The target is a YlxR domain-containing protein from Actinomycetota. Its binding site centers on a helix carrying glutamates, leucines and arginines, flanked by a cysteine-bearing loop and residues near the C terminus.

Target sequence: MAITSDTPAPGPVRTCVGCRARAAASELLRVVAGSDAGGTPALVPDPDRRAPGRGAHLHPTLECWELAARRRAFPRALRSGVPLAGAPVEDYLASLHHQSDPQHDRPETGARSS

Starting antibody Fv: VH: QVQLQQSDAELVKPGASVKISCKASGYIFTQYSMHWAKQKPEQGLEWIGYIQPRNGETKYNEKFKGKATLTADKSSSTAYMQLNSLTSEDSAVYFCKRGPYKHWGQGTTLTVSS VL: DIQMTQSPASLSVSVGETVTITCRASENIDDDLAWYQQKQGKSPQLLVYAATNLADGVPSRFSGSGSGTQYSLKINSLQSEDFGSYYCQHEDIHEETFGGGTRLEIK

A model of the two together, with the target as the first chain:
């Protein structure tokens, strides 16, 4: 009987900047500094981990996003000298859990607390 | 608007089990953890544990391991807490609470009486 | 597990006075601390989050301070509607630990 070594090597471990827990990088969203569609400096989701530059990691939930925002974790982690708009990340995270019919518009979200 | 609606008060006998529900609305259920807390009359609050509805992950205060079981139903946006082997020490108000911070259910009063 | 020690357990004060309630964590909690007010028969209401940030709609006479293991809630110019119970809480996605509470009574 041949012994197989097909077990995947453990992936890299990163810290979520929201909840501060360590997790496999594959379980986390990478976020980088960039620009929104209008050219405003923004936090940009990098789900494929291909964007150049310094990144920060986040559990892909609005809960961890809100924790990170309240701690101002992204400016520190990305060493940004300018304010970064959060809407691209918020919209991405909301879309991950949204169960929409492809033939219908996305339901309007409920009231946001801030 | 975020709302957490808990099930009605329960009067049960010692040794029984009870399942308390927490129906969530006004937000994407899988985006936030759900926590549970106990408050005995004229006493403080004790954290019981949490569940993450997106993946079923739970964590318990050691005091409540074996006493409480947390579950969630994504299709109904409802979290549940089952309490087993009830004694008079389990008589309390039980709250569900969404992370982070400010959203609490109205409480469910449990009375364990012989 | 993190322990939260809150003091005083009760306090009797007059309207217009200044009140300070303290909360000590058994280890550094990195400002992951909330303060709640609870009226009898009601669920807790958030006053302060992340140690120092006032929640929406909370009067400016409330303020939170502290860091590391030592935190305080201050109520300036106490009003009659401020009586009730106050709780600190270590607020973490993985653990929520409450202080023992402070019953604030109007003298």
């Amino acid at each position: 009987m041949a012994i197989t070594s097909d077990t995947p090597a453990p992936g890299p471990v990163r810290t979520c900047v929201g909840c501060r827990a360590r997790a496999a990088a594959s379980e986390l969203l990478r976020v980088v500094a960039g620009s929104d569609a209008g050219g405003t400096p923004a936090l940009v989701p990098d789900p494929d981990r291909r964007a150049p530059g310094r990144g920060a990691h986040l559990h892909p939930t609005l809960e961890c996003w809100e924790l990170a925002a309240r701690r101002r974790a992204f400016p520190r982690a990305l060493r940004s000298g300018v304010p970064l708009a959060g809407a691209p990340v918020e919209d991405y995270l909301a879309s991950l859990h949204h169960q929409s019919d492809p033939q219908h518009d996305r339901p309007e979200t409920g009231a946001r607390s801030s | 608007q975020v709302q957490l609606q808990q099930s009605d008060a329960e009067l049960v006998k010692p040794g029984a089990s009870v399942k308390i529900s927490c129906k969530a609305s006004g937000y994407i259920f899988t985006q936030y953890s759900m926590h549970w807390a106990k408050q005995k009359p004229e006493q403080g609050l004790e954290w019981i544990g949490y569940i993450q509805p997106r993946n079923g992950e739970t964590k318990y205060n050691e005091k409540f391991k074996g006493k409480a079981t947390l579950t969630a139903d994504k299709s109904s946006s409802t979290a549940y807490m089952q309490l087993n082997s009830l004694t008079s020490e389990d008589s309390a108000v039980y709250f569900c609470k969404r992370g982070p911070y400010k959203h609490w259910g109205q409480g469910t009063t449990l009375t364990v009486s012989s | 597990d993190i322990q939260m020690t809150q003091s005083p357990a009760s306090l009797s004060v007059s309207v217009g006075e200044t009140v300070t309630i303290t909360c000590r964590a058994s280890e550094n909690i990195d400002d992951d601390l909330a303060w709640y007010q609870q009226k009898q028969g009601k669920s807790p209401q958030l006053l302060v989050y992340a140690a120092t940030n006032l929640a929406d709609g909370v009067p400016s006479r409330f303020s939170g301070s502290g860091s590391g293991t030592q935190y305080s809630l201050k109520i300036n110019s106490l009003q009659s509607e401020d009586f009730g119970s106050y709780y600190c809480q270590h607020e973490d996605i993985h653990e929520e630990t409450f202080g023992g509470g402070t019953r604030l009574e109007i003298k």

Binder residues carry H: or L: for the heavy or light chain, each numbered sequentially, and target residues have no prefix. The structures and binding effects described here, however plausible, are computed rather than measured. Each round modifies the template, the best design so far.

Round 1 changes L:aspartate 32 to valine in CDR-L1 and L:tyrosine 49 to asparagine in the framework. The aspartate forms a salt bridge with Arg71, and the tyrosine rests against Arg70. Predicted binding is reduced. Valine touches Arg71 without pairing with its charge, asparagine hardly reaches Arg70, and the pose shifts. Either loss could be responsible.

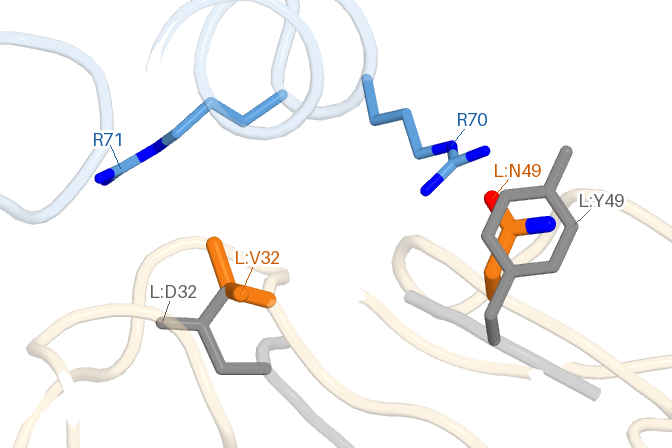
L:aspartate 32 to valine and L:tyrosine 49 to asparagine beside Arg70 and Arg71, with old side chains gray, new ones orange and target residues blue. Only one of the repeated predictions is pictured each time, with dashes for its possible hydrogen bonds; the discussion ignores those that don't recur across predictions.

Round 2 takes H:tyrosine 32 to alanine in CDR-H1. The ring lies against Leu62, Glu63 and Glu66, with a hydrogen bond to Glu66. This variant is predicted to bind far worse. It cannot be placed reliably on the target, suggesting that a methyl group cannot replace the ring's broad contact.

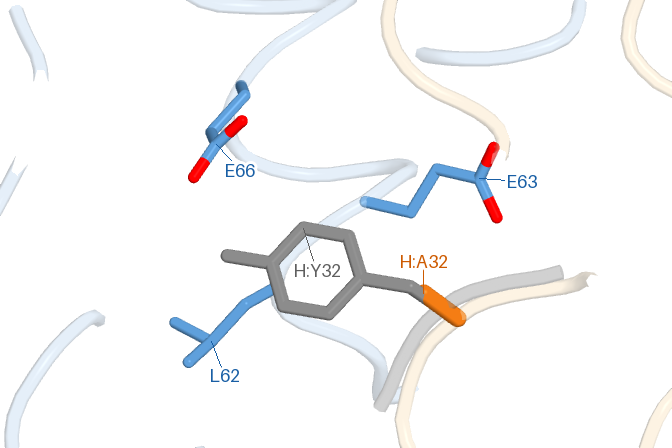
H:tyrosine 32 to alanine, overlaid on the template's pose, with Leu62, Glu63 and Glu66.

Round 3 pairs H:threonine 30 to serine with H:tyrosine 32 to phenylalanine. The old residues hydrogen-bond to His97 and Glu66, respectively. Predicted binding is essentially unchanged. Both bonds disappear, but phenylalanine still covers Leu62 and Glu63, so the ring probably matters more than its hydroxyl. Neither substitution is kept.

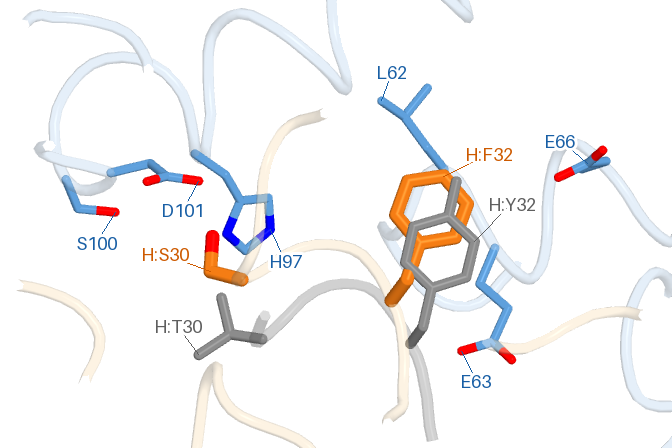
H:threonine 30 to serine and H:tyrosine 32 to phenylalanine, with Leu62, Glu63, Glu66 and His97.

In round 4, H:isoleucine 28 to serine alters a CDR-H1 residue that only grazes His97. The substitution is computed to be neutral. Serine hydrogen-bonds to Asp101, but a peripheral bond may offer little over bonding to water. The template stays as it is.

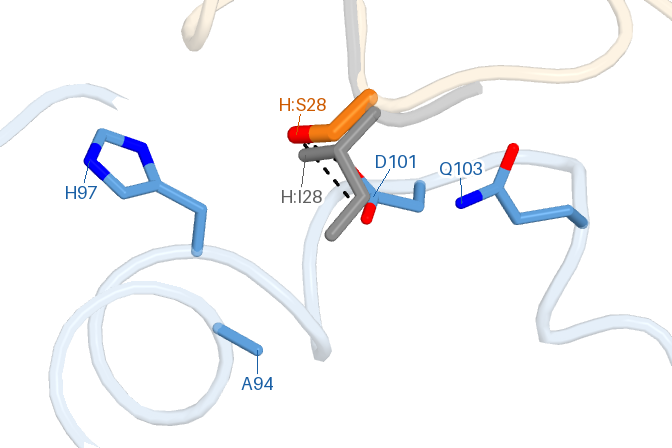
H:isoleucine 28 to serine near His97 and Asp101.

Round 5 combines H:tyrosine 32 to leucine with H:glycine 99 to tyrosine in CDR-H3. The old ring sits on the central helix, while the glycine just brushes Glu63. Predicted binding is greatly reduced, and no dependable pose emerges. Losing the ring or crowding the glycine's space could each explain this.

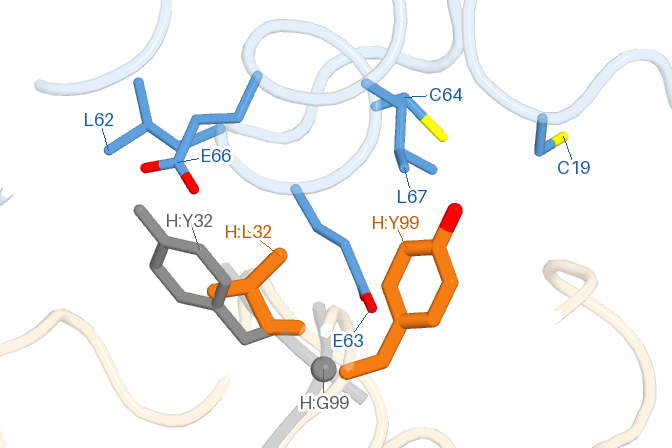
H:tyrosine 32 to leucine and H:glycine 99 to tyrosine, overlaid on the template's pose, with Leu62, Glu63 and Glu66.

Round 6 changes H:tyrosine 32 to lysine, H:tyrosine 101 to tryptophan and L:isoleucine 93 to methionine. Alongside H:Tyr32 on the helix, H:Tyr101 in CDR-H3 contacts Arg70, and L:Ile93 in CDR-L3 contacts Cys19, Glu63 and Leu67. The combination is expected to hurt badly. Its pose is uncertain, and although the missing H:Tyr32 ring is again a suspect, the three effects cannot be separated.

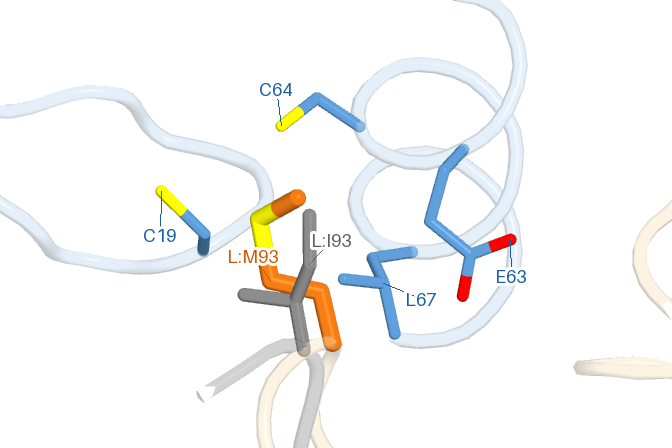
L:isoleucine 93 to methionine among Cys19, Glu63, Cys64 and Leu67.

Round 7 takes L:histidine 94 to valine, at a CDR-L3 position touching Cys19 and Ala21. Predicted binding stays about the same. Valine retains only a glancing contact with Ala21, suggesting that the histidine contributes little in this template. The substitution is not carried forward.

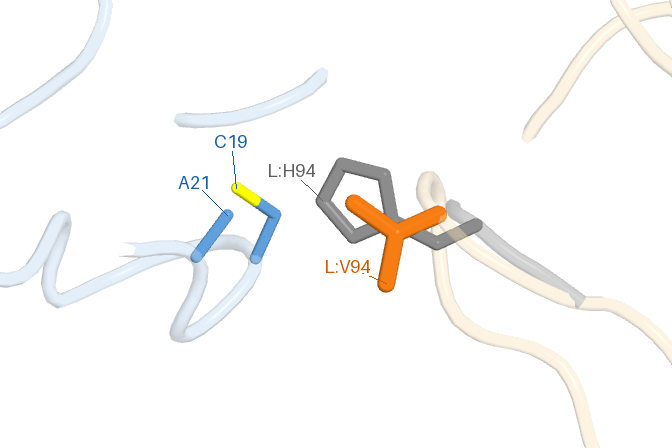
L:histidine 94 to valine beside Cys19 and Ala21.

Round 8 changes H:proline 100 to lysine in CDR-H3, where proline nestles against Glu63 and Leu67. Predicted binding is improved, and this becomes the template. Lysine touches Leu67 but lies near the like charges of Arg70 and Arg71, so its own contacts do not readily explain the gain. Rearrangement may: Arg70 leaves H:Tyr101 and L:Tyr49 for a salt bridge with L:Asp32 and contact with L:Ala50.

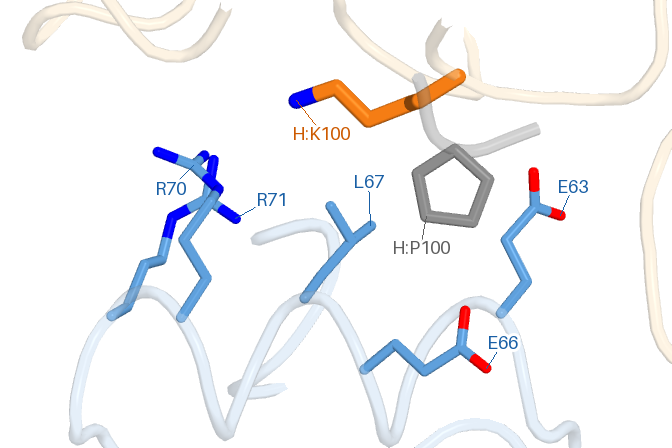
H:proline 100 to lysine, with Glu63, Leu67, Arg70 and Arg71.

Round 9 brings together H:glutamine 31 to leucine, H:tyrosine 32 to tryptophan and H:arginine 54 to serine. The glutamine, in CDR-H1, hydrogen-bonds to the backbones of Leu62 and Leu93, the tyrosine covers the helix, and the arginine, in CDR-H2, lies along Pro60 and Thr61. The set is computed to be strongly unfavorable and yields no trustworthy pose. Lost hydrogen bonds, an oversized ring or lost CDR-H2 packing might each contribute.

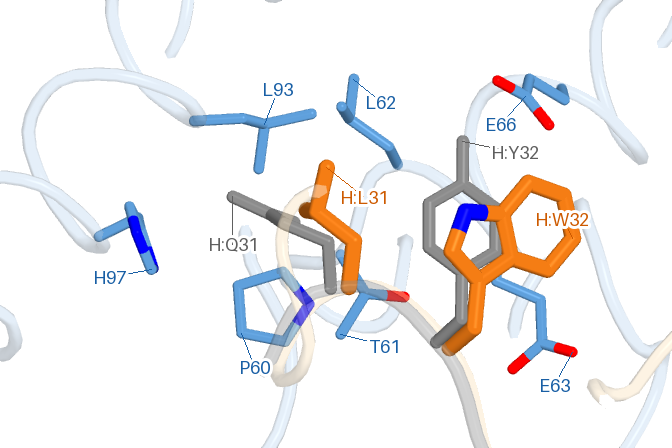
H:glutamine 31 to leucine and H:tyrosine 32 to tryptophan, overlaid on the template's pose, with Leu62, Glu66 and Leu93.

Round 10 joins H:isoleucine 28 to serine with H:tyrosine 101 to tryptophan. In this template the isoleucine contacts His97 and His104, while the tyrosine scarcely meets Arg70. The pair is predicted to bind better, and both are kept. Serine touches Gln99, tryptophan lies against Arg70, and H:Gln31 gains hydrogen bonds to His97 and Asp105. A broad ring suits arginine's flat, charged end, but neither substitution is tested alone in this template, so the credit stays with the pair.

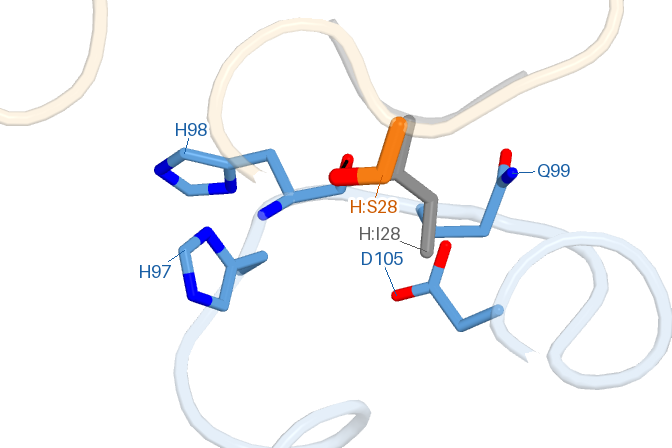
H:isoleucine 28 to serine, with the old binder overlaid on the new pose, near His97, Gln99 and Asp105.

Round 11 returns H:lysine 100 to proline. The lysine now contacts Glu63 and Glu66, still close to Arg70. The reversal is expected to hurt. Proline regains its contacts with Glu63 and Leu67, while H:Gln31 loses Asp105. That loss, or removing a positive charge beside two glutamates, may be the cost. The template keeps lysine.

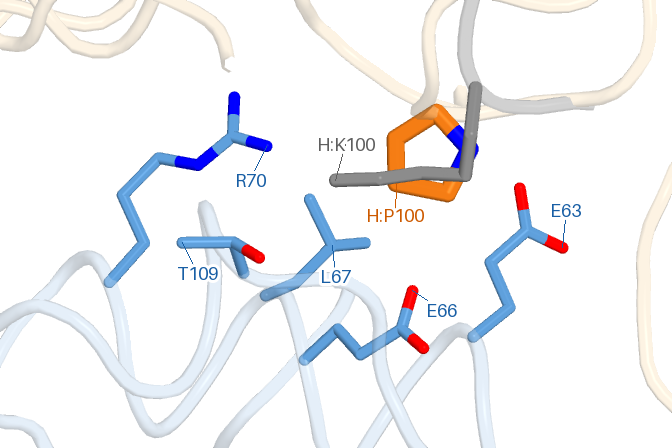
H:lysine 100 to proline, with Glu63, Glu66, Leu67 and Arg70.

Round 12 combines H:lysine 100 to proline, H:tryptophan 101 to leucine and L:isoleucine 93 to lysine. The old lysine touches Glu63 and Glu66, the tryptophan Arg70, and the isoleucine Cys19 and Glu63. Together the substitutions are computed to be favorable, and all enter the template. Proline meets Glu63 and Leu67, and leucine only skims Arg70. L:Lys93 makes a backbone-to-backbone hydrogen bond with Cys19 and lies along Arg20 and Ala21. Nearby, salt bridges join L:Glu91 to Arg71 and L:Asp92 to Arg20, and L:His94 hydrogen-bonds to Glu63. Since proline alone is predicted to hurt, the gain plausibly comes from a reseated CDR-L3, though no variant isolates its cause.

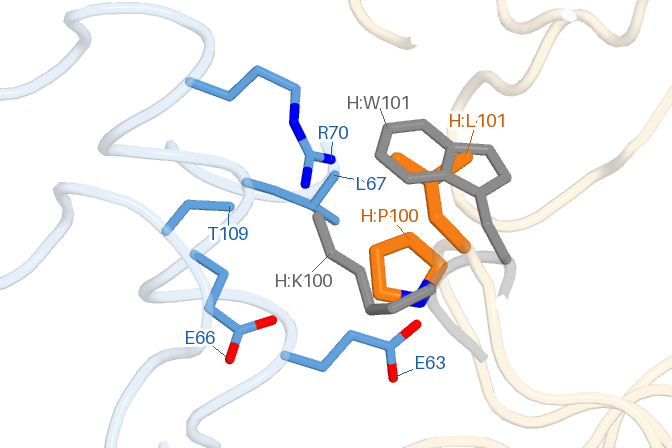
H:lysine 100 to proline and H:tryptophan 101 to leucine, with Glu63, Leu67 and Arg70.

Round 13 changes H:glutamine 31 to asparagine. The glutamine hydrogen-bonds to His97, Asp105 and the backbones of Leu62, Glu63 and Leu93. Predicted binding is sharply reduced. Asparagine keeps the bonds to Leu62, Glu63 and His97 but loses Leu93 and Asp105, and the L:Glu91 salt bridge also breaks. One methylene shorter, it apparently cannot span the site.

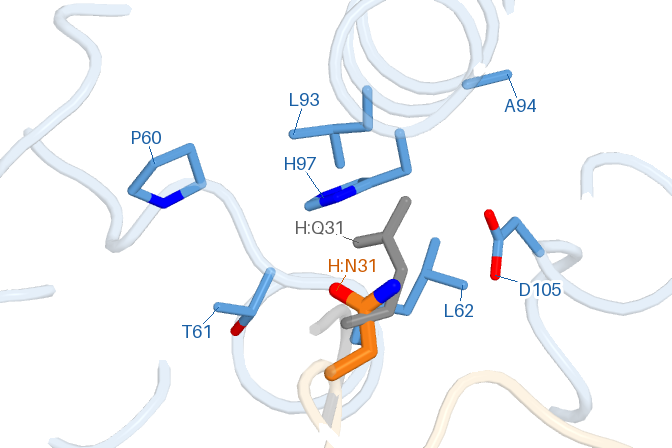
H:glutamine 31 to asparagine among Leu62, Leu93, His97 and Asp105.

Round 14 takes H:serine 33 to arginine, L:aspartate 32 to tryptophan and L:histidine 94 to tryptophan. The serine and histidine hydrogen-bond to Glu63, and the aspartate pairs with Arg20 and Arg71. This design is predicted to bind much worse. Arginine forms a salt bridge with Glu63 and both tryptophans meet the helix, but the pose shifts and H:Gln31 loses its bonds to Leu62 and Glu63. The added bulk probably displaces CDR-H1.

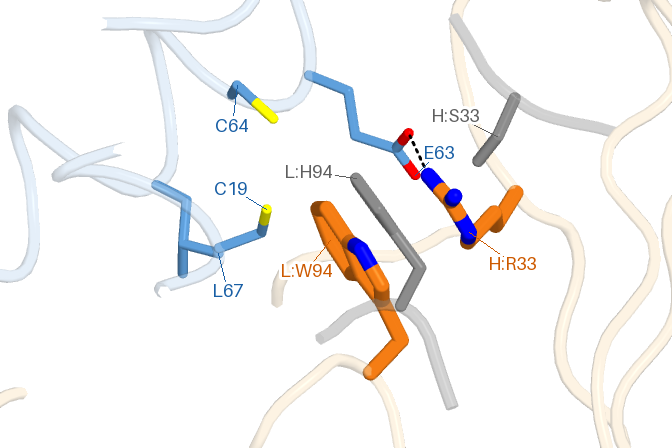
H:serine 33 to arginine and L:histidine 94 to tryptophan, with Cys19, Glu63, Cys64 and Leu67.

Round 15 changes H:arginine 54 to asparagine, where the arginine rests on Pro60 and Thr61. The substitution is expected to hurt considerably. The binder adopts a different pose, with asparagine touching Ala24 and hydrogen-bonding to the Gly11 backbone. The long arginine may help hold the original orientation.

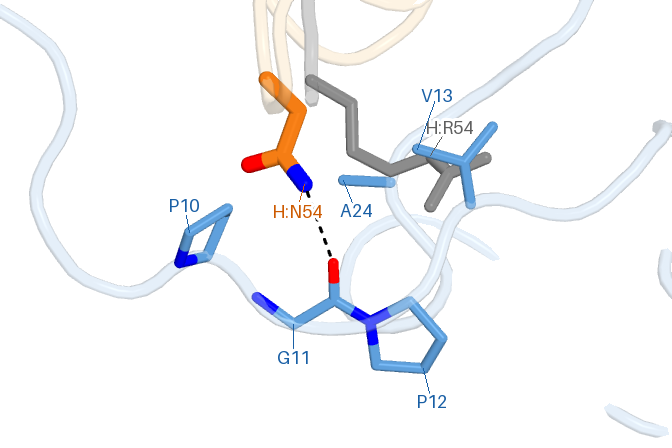
H:arginine 54 to asparagine, with the old binder overlaid on the new pose, near Gly11 and Ala24.

The best design is the template from round 12, predicted to bind far better than the start through a confidently modelled interface. Its net substitutions are H:isoleucine 28 to serine, H:tyrosine 101 to leucine and L:isoleucine 93 to lysine.

Final sequence: VH: QVQLQQSDAELVKPGASVKISCKASGYSFTQYSMHWAKQKPEQGLEWIGYIQPRNGETKYNEKFKGKATLTADKSSSTAYMQLNSLTSEDSAVYFCKRGPLKHWGQGTTLTVSS VL: DIQMTQSPASLSVSVGETVTITCRASENIDDDLAWYQQKQGKSPQLLVYAATNLADGVPSRFSGSGSGTQYSLKINSLQSEDFGSYYCQHEDKHEETFGGGTRLEIK

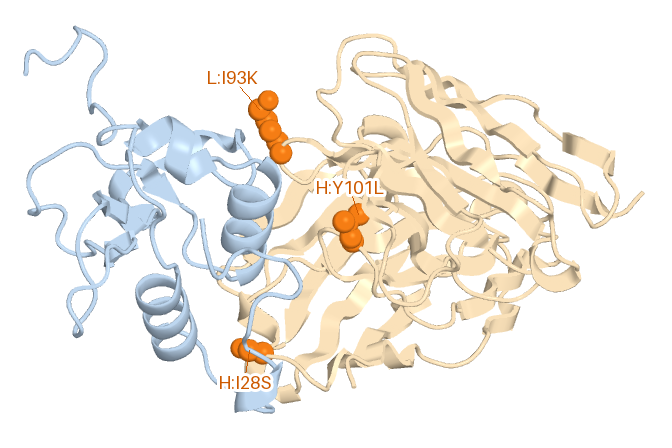
The final complex, with the target pale blue, the binder pale orange and side chains that differ from the start as orange spheres.

Against this target, the predictions favor a binder anchored through CDR-H1. That means the reach and amide of H:Gln31, linking Leu62 to Leu93, His97 and Asp105, and a tyrosine or phenylalanine ring at H:32 over Leu62 and Glu63. Small, polar H:Ser33 bonds to Glu63, and the long H:Arg54 is preferred to asparagine beside Pro60 and Thr61.

On the light chain, the favored design answers Arg20 and Arg71 with acidic L:Asp32, L:Glu91 and L:Asp92, while L:Lys93 lies along Cys19 to Ala21. Positions H:100 and H:101 are best judged together with L:93, since lysine beats proline at H:100 on its own, yet the best combination contains proline. H:28, H:30 and, in the starting design, L:94 tolerate smaller residues. The predictions argue against shortening H:Gln31 or H:Arg54, removing the H:32 ring, stripping the partners of Arg70 and Arg71, and crowding the central helix with several bulky side chains at once.